# Nanobody substitutions against a HicB family antitoxin

Target, a type II toxin-antitoxin system HicB family antitoxin from Segatella: MMEKIIVDVAWCDRNYGGSLGSNVPGAVVFTAPTLEALQKEAKESLEFHIEGLMENGEDVPEWLKNGDYEFEYNIIR

Starting nanobody, numbered sequentially along its chain: EVQLVESGGGLVQPGGSLRLSCAASGFTDSKSYESWVRQAPGKGLEWVATISDDGSDTDYVDSVKGRFTISRDNAKKSLYLQMNSLRAEDTAVYYCAKVYYHTRNGLSFKRGQGTLVTVSS

The two are predicted to dock like this:
Amino acid sequence: MMEKIIVDVAWCDRNYGGSLGSNVPGAVVFTAPTLEALQKEAKESLEFHIEGLMENGEDVPEWLKNGDYEFEYNIIR
Amino acid sequence: EVQLVESGGGLVQPGGSLRLSCAASGFTDSKSYESWVRQAPGKGLEWVATISDDGSDTDYVDSVKGRFTISRDNAKKSLYLQMNSLRAEDTAVYYCAKVYYHTRNGLSFKRGQGTLVTVSS
Repeated sequence: MMEKIIVDVAWCDRNYGGSLGSNVPGAVVFTAPTLEALQKEAKESLEFHIEGLMENGEDVPEWLKNGDYEFEYNIIR
Repeated sequence: EVQLVESGGGLVQPGGSLRLSCAASGFTDSKSYESWVRQAPGKGLEWVATISDDGSDTDYVDSVKGRFTISRDNAKKSLYLQMNSLRAEDTAVYYCAKVYYHTRNGLSFKRGQGTLVTVSS
């Protein structure tokens, strides 16, 4: 089954902020001026995070390495 | 496996000060920036401050400049955040972070369980 990664989205001063849910090891946060750009930032930031985890000898779930996931956006009011 | 443990949080009045500490254990050697990030109740994670691996380069979110100071002690494998002139909007769970990737728009890291800072009259 494909994993769901929750992206918590909130407005922070001048832009949107996002963070990935707890099933991703570690933490990933990002900002973007629009919700469309935030979706791109989420994907790119996660990809770099996975590389960082592997370079630092951390365990990375196979579903993350294989790309077996979908983002689900949760707008926090 | 790297473990990060934050401490030093508590209840403080506006205008007060706190010093947060972060101890790292189980660490294998790597060159990375370290940061403090925070999460206010019901809000997303906000980056607060970053320090380079040798301590020569620091940066802060605008809302804390002049009030907060990030520092590190590499011999003790510790990271610190000195928080002065605290305000109600600084209330949050504070996490130390070993940063794996940092851009102008993104930050990825490993963090601990956090330490709660409450600034209230």

All structures and binding effects here are computed rather than measured.

## Round 1: Lysine in place of Tyr101

What does lysine do at position 101 of the binder's CDR3 loop?

Prediction: It is expected to help greatly and is carried forward. The starting design has no reliable binding pose, whereas Lys101 lies against target Phe48, Glu51 and Gly52 and forms a salt bridge with Glu55. Its long, positively charged side chain plausibly suits this acidic helix.

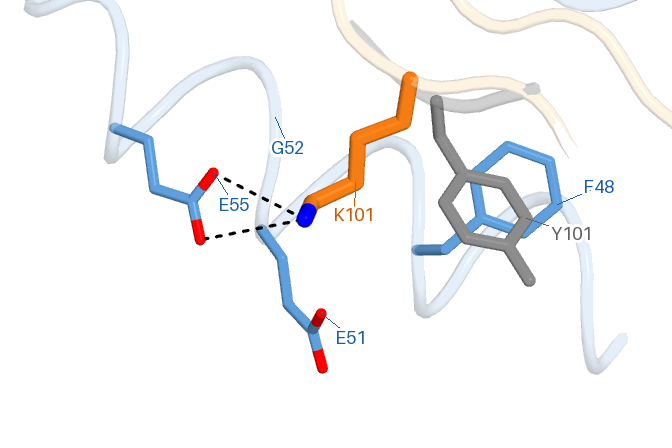
Lysine (orange) in place of Tyr101 (gray), with target Phe48, Glu51, Gly52 and Glu55 (blue). In every panel, a dashed line is a polar contact in that particular model; the discussion ignores those that don't recur across predictions.

## Round 2: Valine in place of Tyr100, histidine in place of Gly106

What if binder residue 100 shrinks while 106 grows?

Prediction: The calculation disfavors the pair, so round 1 remains the best design so far. Valine keeps tyrosine's packing on target His49, Gly52 and Leu53 but loses Asn56 and the hydrogen bond to Glu58. Histidine adds a hydrogen bond to target Ser45, apparently too little compensation.

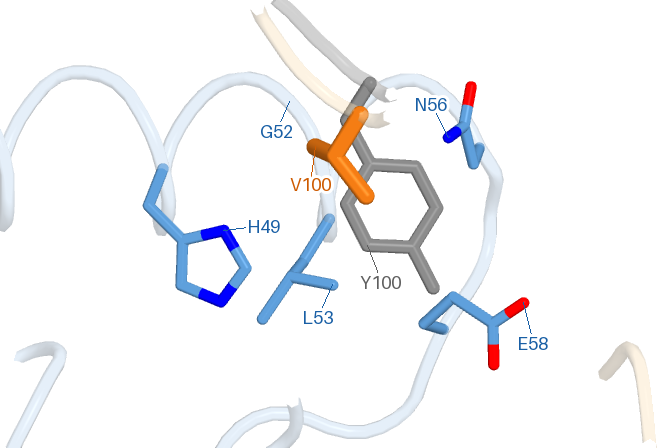
Valine in place of Tyr100, with target His49, Gly52, Leu53, Asn56 and Glu58.

## Round 3: Arginine in place of Phe27

Does a positive charge here in the binder's CDR1 matter?

Prediction: The effect is about neutral, and Phe27 stays. Neither side chain makes lasting contact with the target, although binder Lys110 loses its salt bridge to target Glu58.

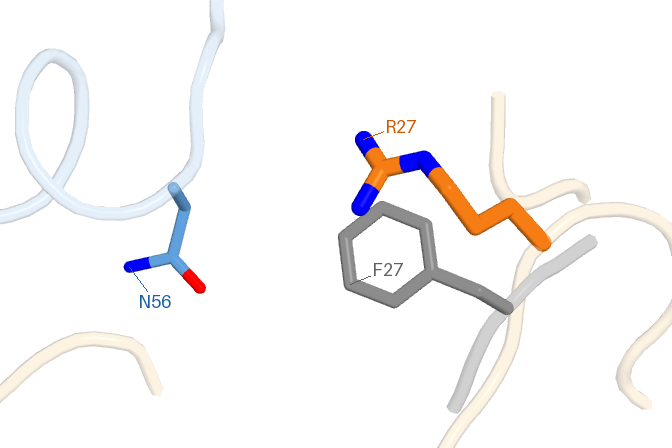
Arginine in place of Phe27, with target Asn56.

## Round 4: Leucine in place of Tyr100, arginine in place of Gly106

How does the binder fare with Leu100 and Arg106?

Prediction: The pair is favored, and both substitutions are kept. Leucine retains target Gly52, Leu53 and Asn56, giving up His49 and Glu58. Where glycine only grazed the target, arginine forms salt bridges with Glu41 and Glu44, hydrogen-bonds to Ser45 and rests on Phe48.

Binder Asn105 also gains hydrogen bonds to target Thr31 and Glu41, and binder Lys101 a salt bridge to target Glu51. Charge pairing may explain the gain, but neither substitution is tested alone.

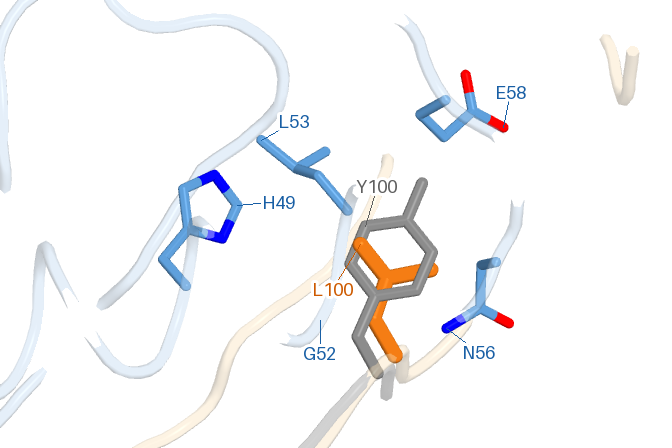
Leucine in place of Tyr100, with target His49, Gly52, Leu53, Asn56 and Glu58.

## Round 5: Leucine in place of Arg106, glycine in place of Ser108

What happens when these binder positions lose their polar groups?

Prediction: This is expected to hurt badly and is dropped. No dependable pose emerges. The pair removes arginine's charge and the serine hydroxyl that bonds to target His49, and either loss could matter.

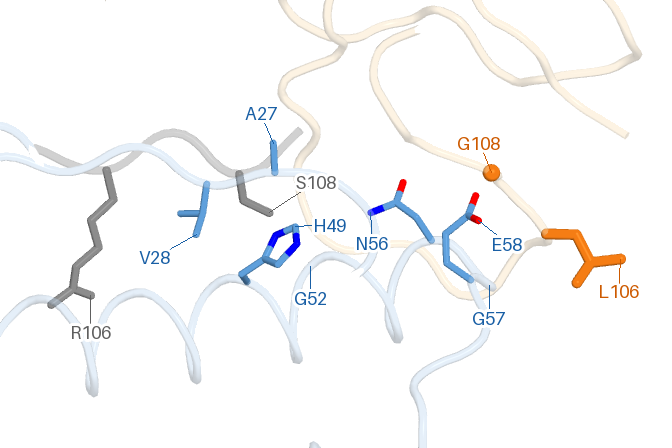
Leucine in place of Arg106 and glycine in place of Ser108, overlaid on the earlier pose, with target residues including Val28 and His49.

## Round 6: Tyrosine in place of Lys101, threonine in place of Arg106

How do hydroxyl groups compare with positive charges on the binder?

Prediction: They are disfavored, and neither is kept. Tyr101 packs only against target Phe48, while Thr106 hydrogen-bonds to target Glu41 and Ser45. The salt bridges from both positions vanish, a likely cause.

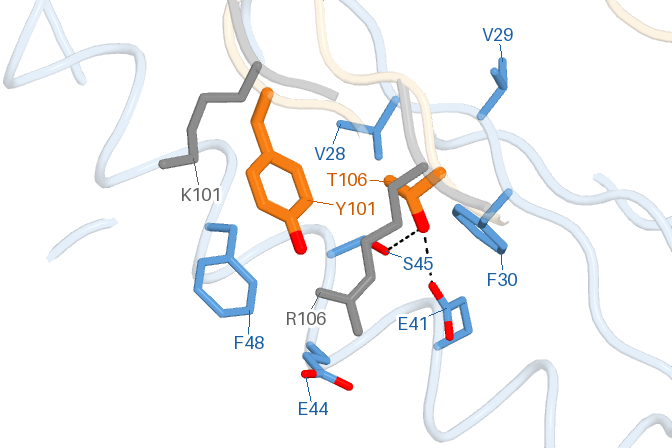
Threonine in place of Arg106 and tyrosine in place of Lys101, with target Glu41, Glu44, Ser45 and Phe48.

## Round 7: Methionine in place of both Glu34 and His102

What do methionines do in the binder's CDR1 and CDR3?

Prediction: Together they are expected to help, giving the new best design so far. Before and after, position 34 has no persistent target contact and 102 only brushes target Phe48. Binder Lys101 even loses its salt bridge to target Glu51, so the contacts do not explain the gain.

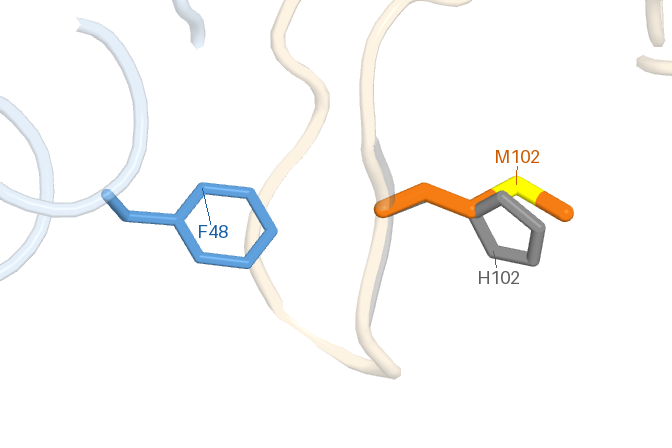
Methionine in place of His102, with target Phe48.

## Round 8: Tyrosine in place of Asn105, glutamine in place of Arg106

What follows from a ring at binder position 105 and an amide at 106?

Prediction: The calculation disfavors them, and both are set aside. Tyr105 keeps the backbone pairing with target Thr31 but lacks asparagine's other hydrogen bonds to Thr31 and Glu41. Glutamine still reaches target Ser45 and Phe48 but, being neutral, cannot form arginine's salt bridges.

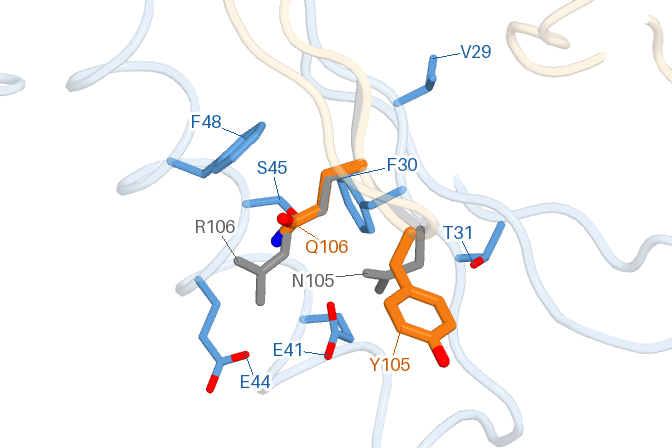
Glutamine in place of Arg106 and tyrosine in place of Asn105, with target Thr31, Glu41, Glu44 and Ser45.

## Round 9: Tyrosine in place of Phe109

Does adding a hydroxyl to this binder ring matter?

Prediction: It is expected to hurt severely, so Phe109 stays. Both rings pack against target Ala27, Val28 and Val29, and the backbone hydrogen bond to Ala27 holds. Binder Leu45 loses contact with target Ser19, but the contacts hardly explain so large an effect. The hydroxyl may suit this nonpolar patch poorly.

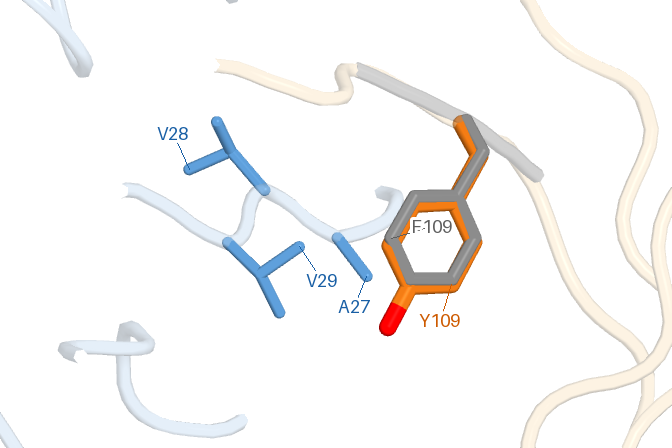
Tyrosine in place of Phe109, with target Ala27, Val28 and Val29.

## Round 10: Lysine in place of Leu100, glutamate in place of Ser108

What if both binder positions become charged?

Prediction: The pair is strongly disfavored and discarded. No reliable pose is found. Leu100 had rested on target Gly52, Leu53 and Asn56, and Ser108 on target Phe48 and His49, where longer, charged side chains may be hard to accommodate.

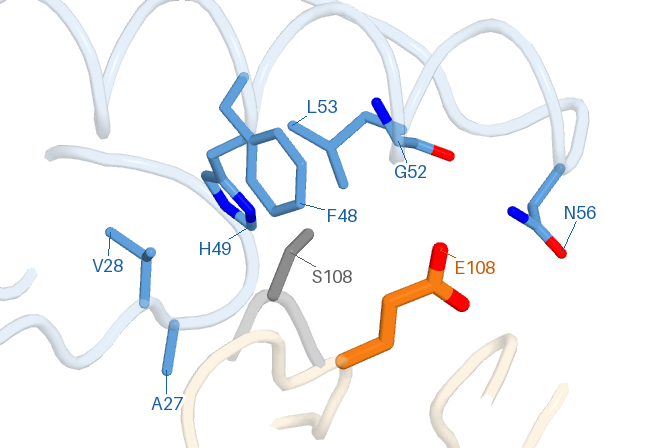
Glutamate in place of Ser108, overlaid on the earlier pose, with target Val28, Phe48 and His49.

## Round 11: Proline in place of Lys101, histidine in place of Arg106

How does the binder loop respond to these cyclic residues?

Prediction: They are expected to hurt greatly and are not kept. The binder's placement becomes uncertain. Proline restricts the backbone and histidine is mostly neutral, so neither is likely to replace the salt bridges to the target's glutamates.

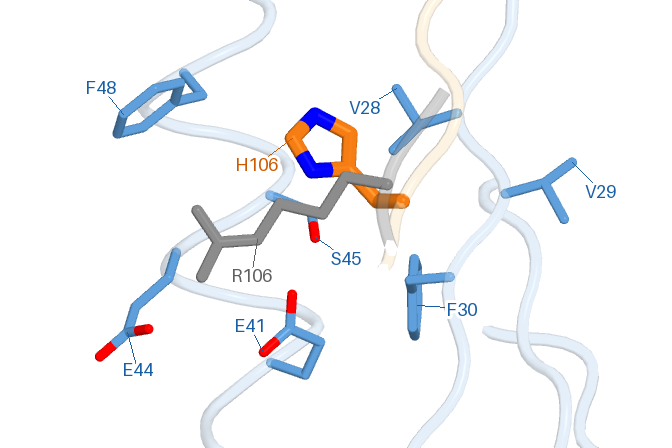
Histidine in place of Arg106, with target Glu41, Glu44, Ser45 and Phe48.

## Round 12: Isoleucine in place of Lys101, lysine in place of Ser108

What if the binder's lysine moves from 101 to 108?

Prediction: The calculation heavily disfavors the pair, which is dropped. There is no trustworthy pose to inspect. Isoleucine cannot form the salt bridge to target Glu55, and lysine may crowd serine's site beside target His49.

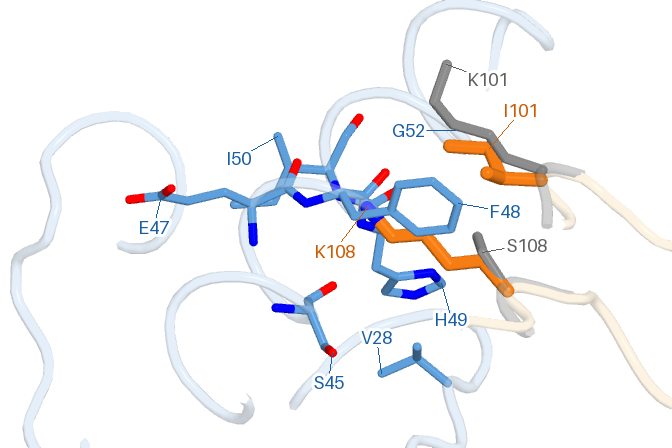
Lysine in place of Ser108 and isoleucine in place of Lys101, overlaid on the earlier pose, with target Phe48, His49 and Gly52.

## Round 13: Asparagine in place of Phe109

How does a small amide compare with the binder's ring?

Prediction: Asparagine is strongly disfavored and not adopted. It keeps the backbone bond and packing with target Ala27 but loses Val28 and Val29. Binder Arg111 gains contact with target Ala27, while binder Leu100 loses its backbone bond to target Asn56. With round 9, this suggests the strand prefers a large, fully nonpolar partner.

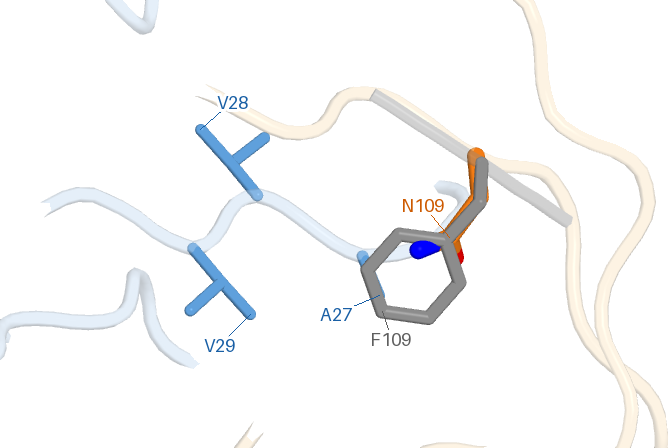
Asparagine in place of Phe109, with target Ala27, Val28 and Val29.

## Round 14: Tyrosine in place of Arg106

What does an aromatic residue do at binder position 106?

Prediction: This substitution alone is expected to hurt greatly, so arginine stays. Tyrosine lies against target Phe30, Ser45 and Phe48, without the salt bridges to Glu41 and Glu44 or the hydrogen bond to Ser45. Binder Leu100, Thr103 and Asn105 also lose contacts. Bulk apparently cannot replace arginine's charge and reach.

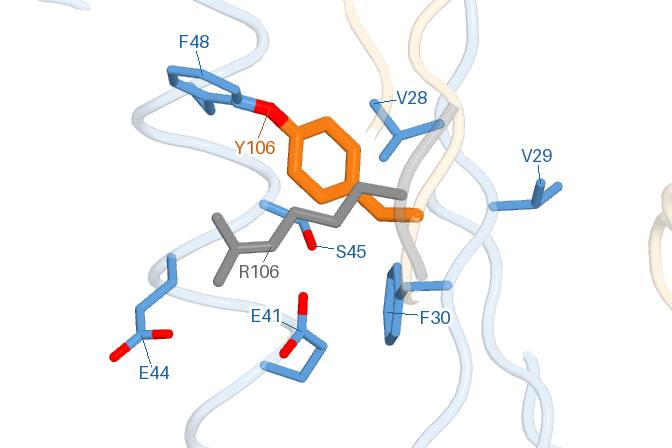
Tyrosine in place of Arg106, with target Phe30, Glu41, Glu44, Ser45 and Phe48.

## Round 15: Glycine in place of Thr103, lysine in place of Ser108

What comes of trimming binder residue 103 and lengthening 108?

Prediction: The combination is sharply disfavored and left behind. The model settles on no clear pose. Both original residues touched target Phe48, so lost packing or crowding could be responsible.

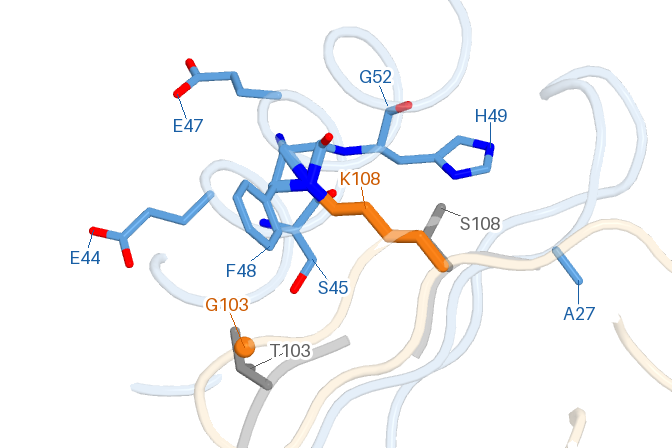
Lysine in place of Ser108 and glycine in place of Thr103, with target Ser45, Phe48 and His49.

## Round 16: Glycine in place of Lys101, tyrosine in place of Lys110

How does the binder fare with these lysines exchanged?

Prediction: The pair is expected to hurt badly, and both lysines stay. Gly101 merely skims target Phe48, losing the salt bridge to Glu55. Tyr110 contacts target Gly26, Leu53 and Glu58 but forfeits the salt bridge to Glu58. Lost charge pairing is again a plausible cause.

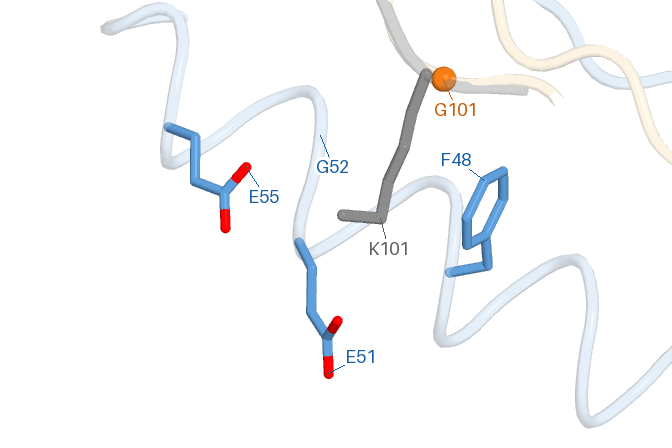
Glycine in place of Lys101, with target Phe48, Glu51, Gly52 and Glu55.

## The resulting design

The best design overall comes from round 7 and is strongly favored over the start. It carries Met34, Leu100, Lys101, Met102 and Arg106.

Final sequence: EVQLVESGGGLVQPGGSLRLSCAASGFTDSKSYMSWVRQAPGKGLEWVATISDDGSDTDYVDSVKGRFTISRDNAKKSLYLQMNSLRAEDTAVYYCAKVLKMTRNRLSFKRGQGTLVTVSS

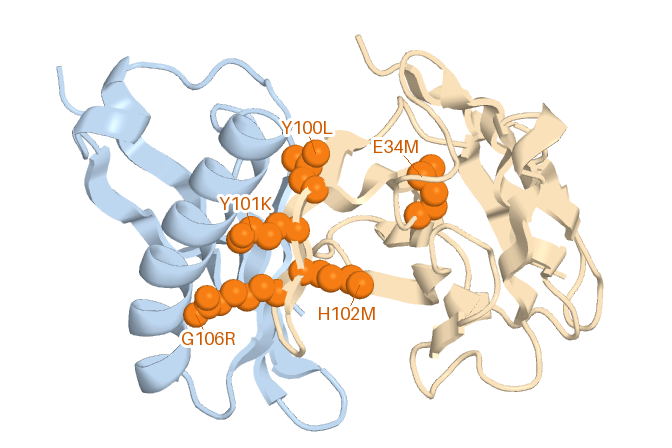
The final complex, with the target pale blue, the binder pale orange and side chains that differ from the start as orange spheres.

## What this target wants from a binder

The predictions favor a CDR3 that meets the target's glutamates with long, positive side chains: binder Arg106 for target Glu41 and Glu44, Lys101 for Glu55 and, less directly tested, Lys110 for Glu58. Binder Leu100 and Thr103 add packing along the helix.

Along the target's strand, binder Asn105, Leu107 and Phe109 pair backbone to backbone with Thr31, Val29 and Ala27, respectively. A nonpolar ring is favored at 109. The binder's Met34 and Met102 are favored as a pair, for unclear reasons.

The predictions argue against removing the positive charge at binder position 101 or 106, or adding polarity at 109. They also favor keeping the small Ser108 beside target His49, though it is only ever replaced alongside another residue.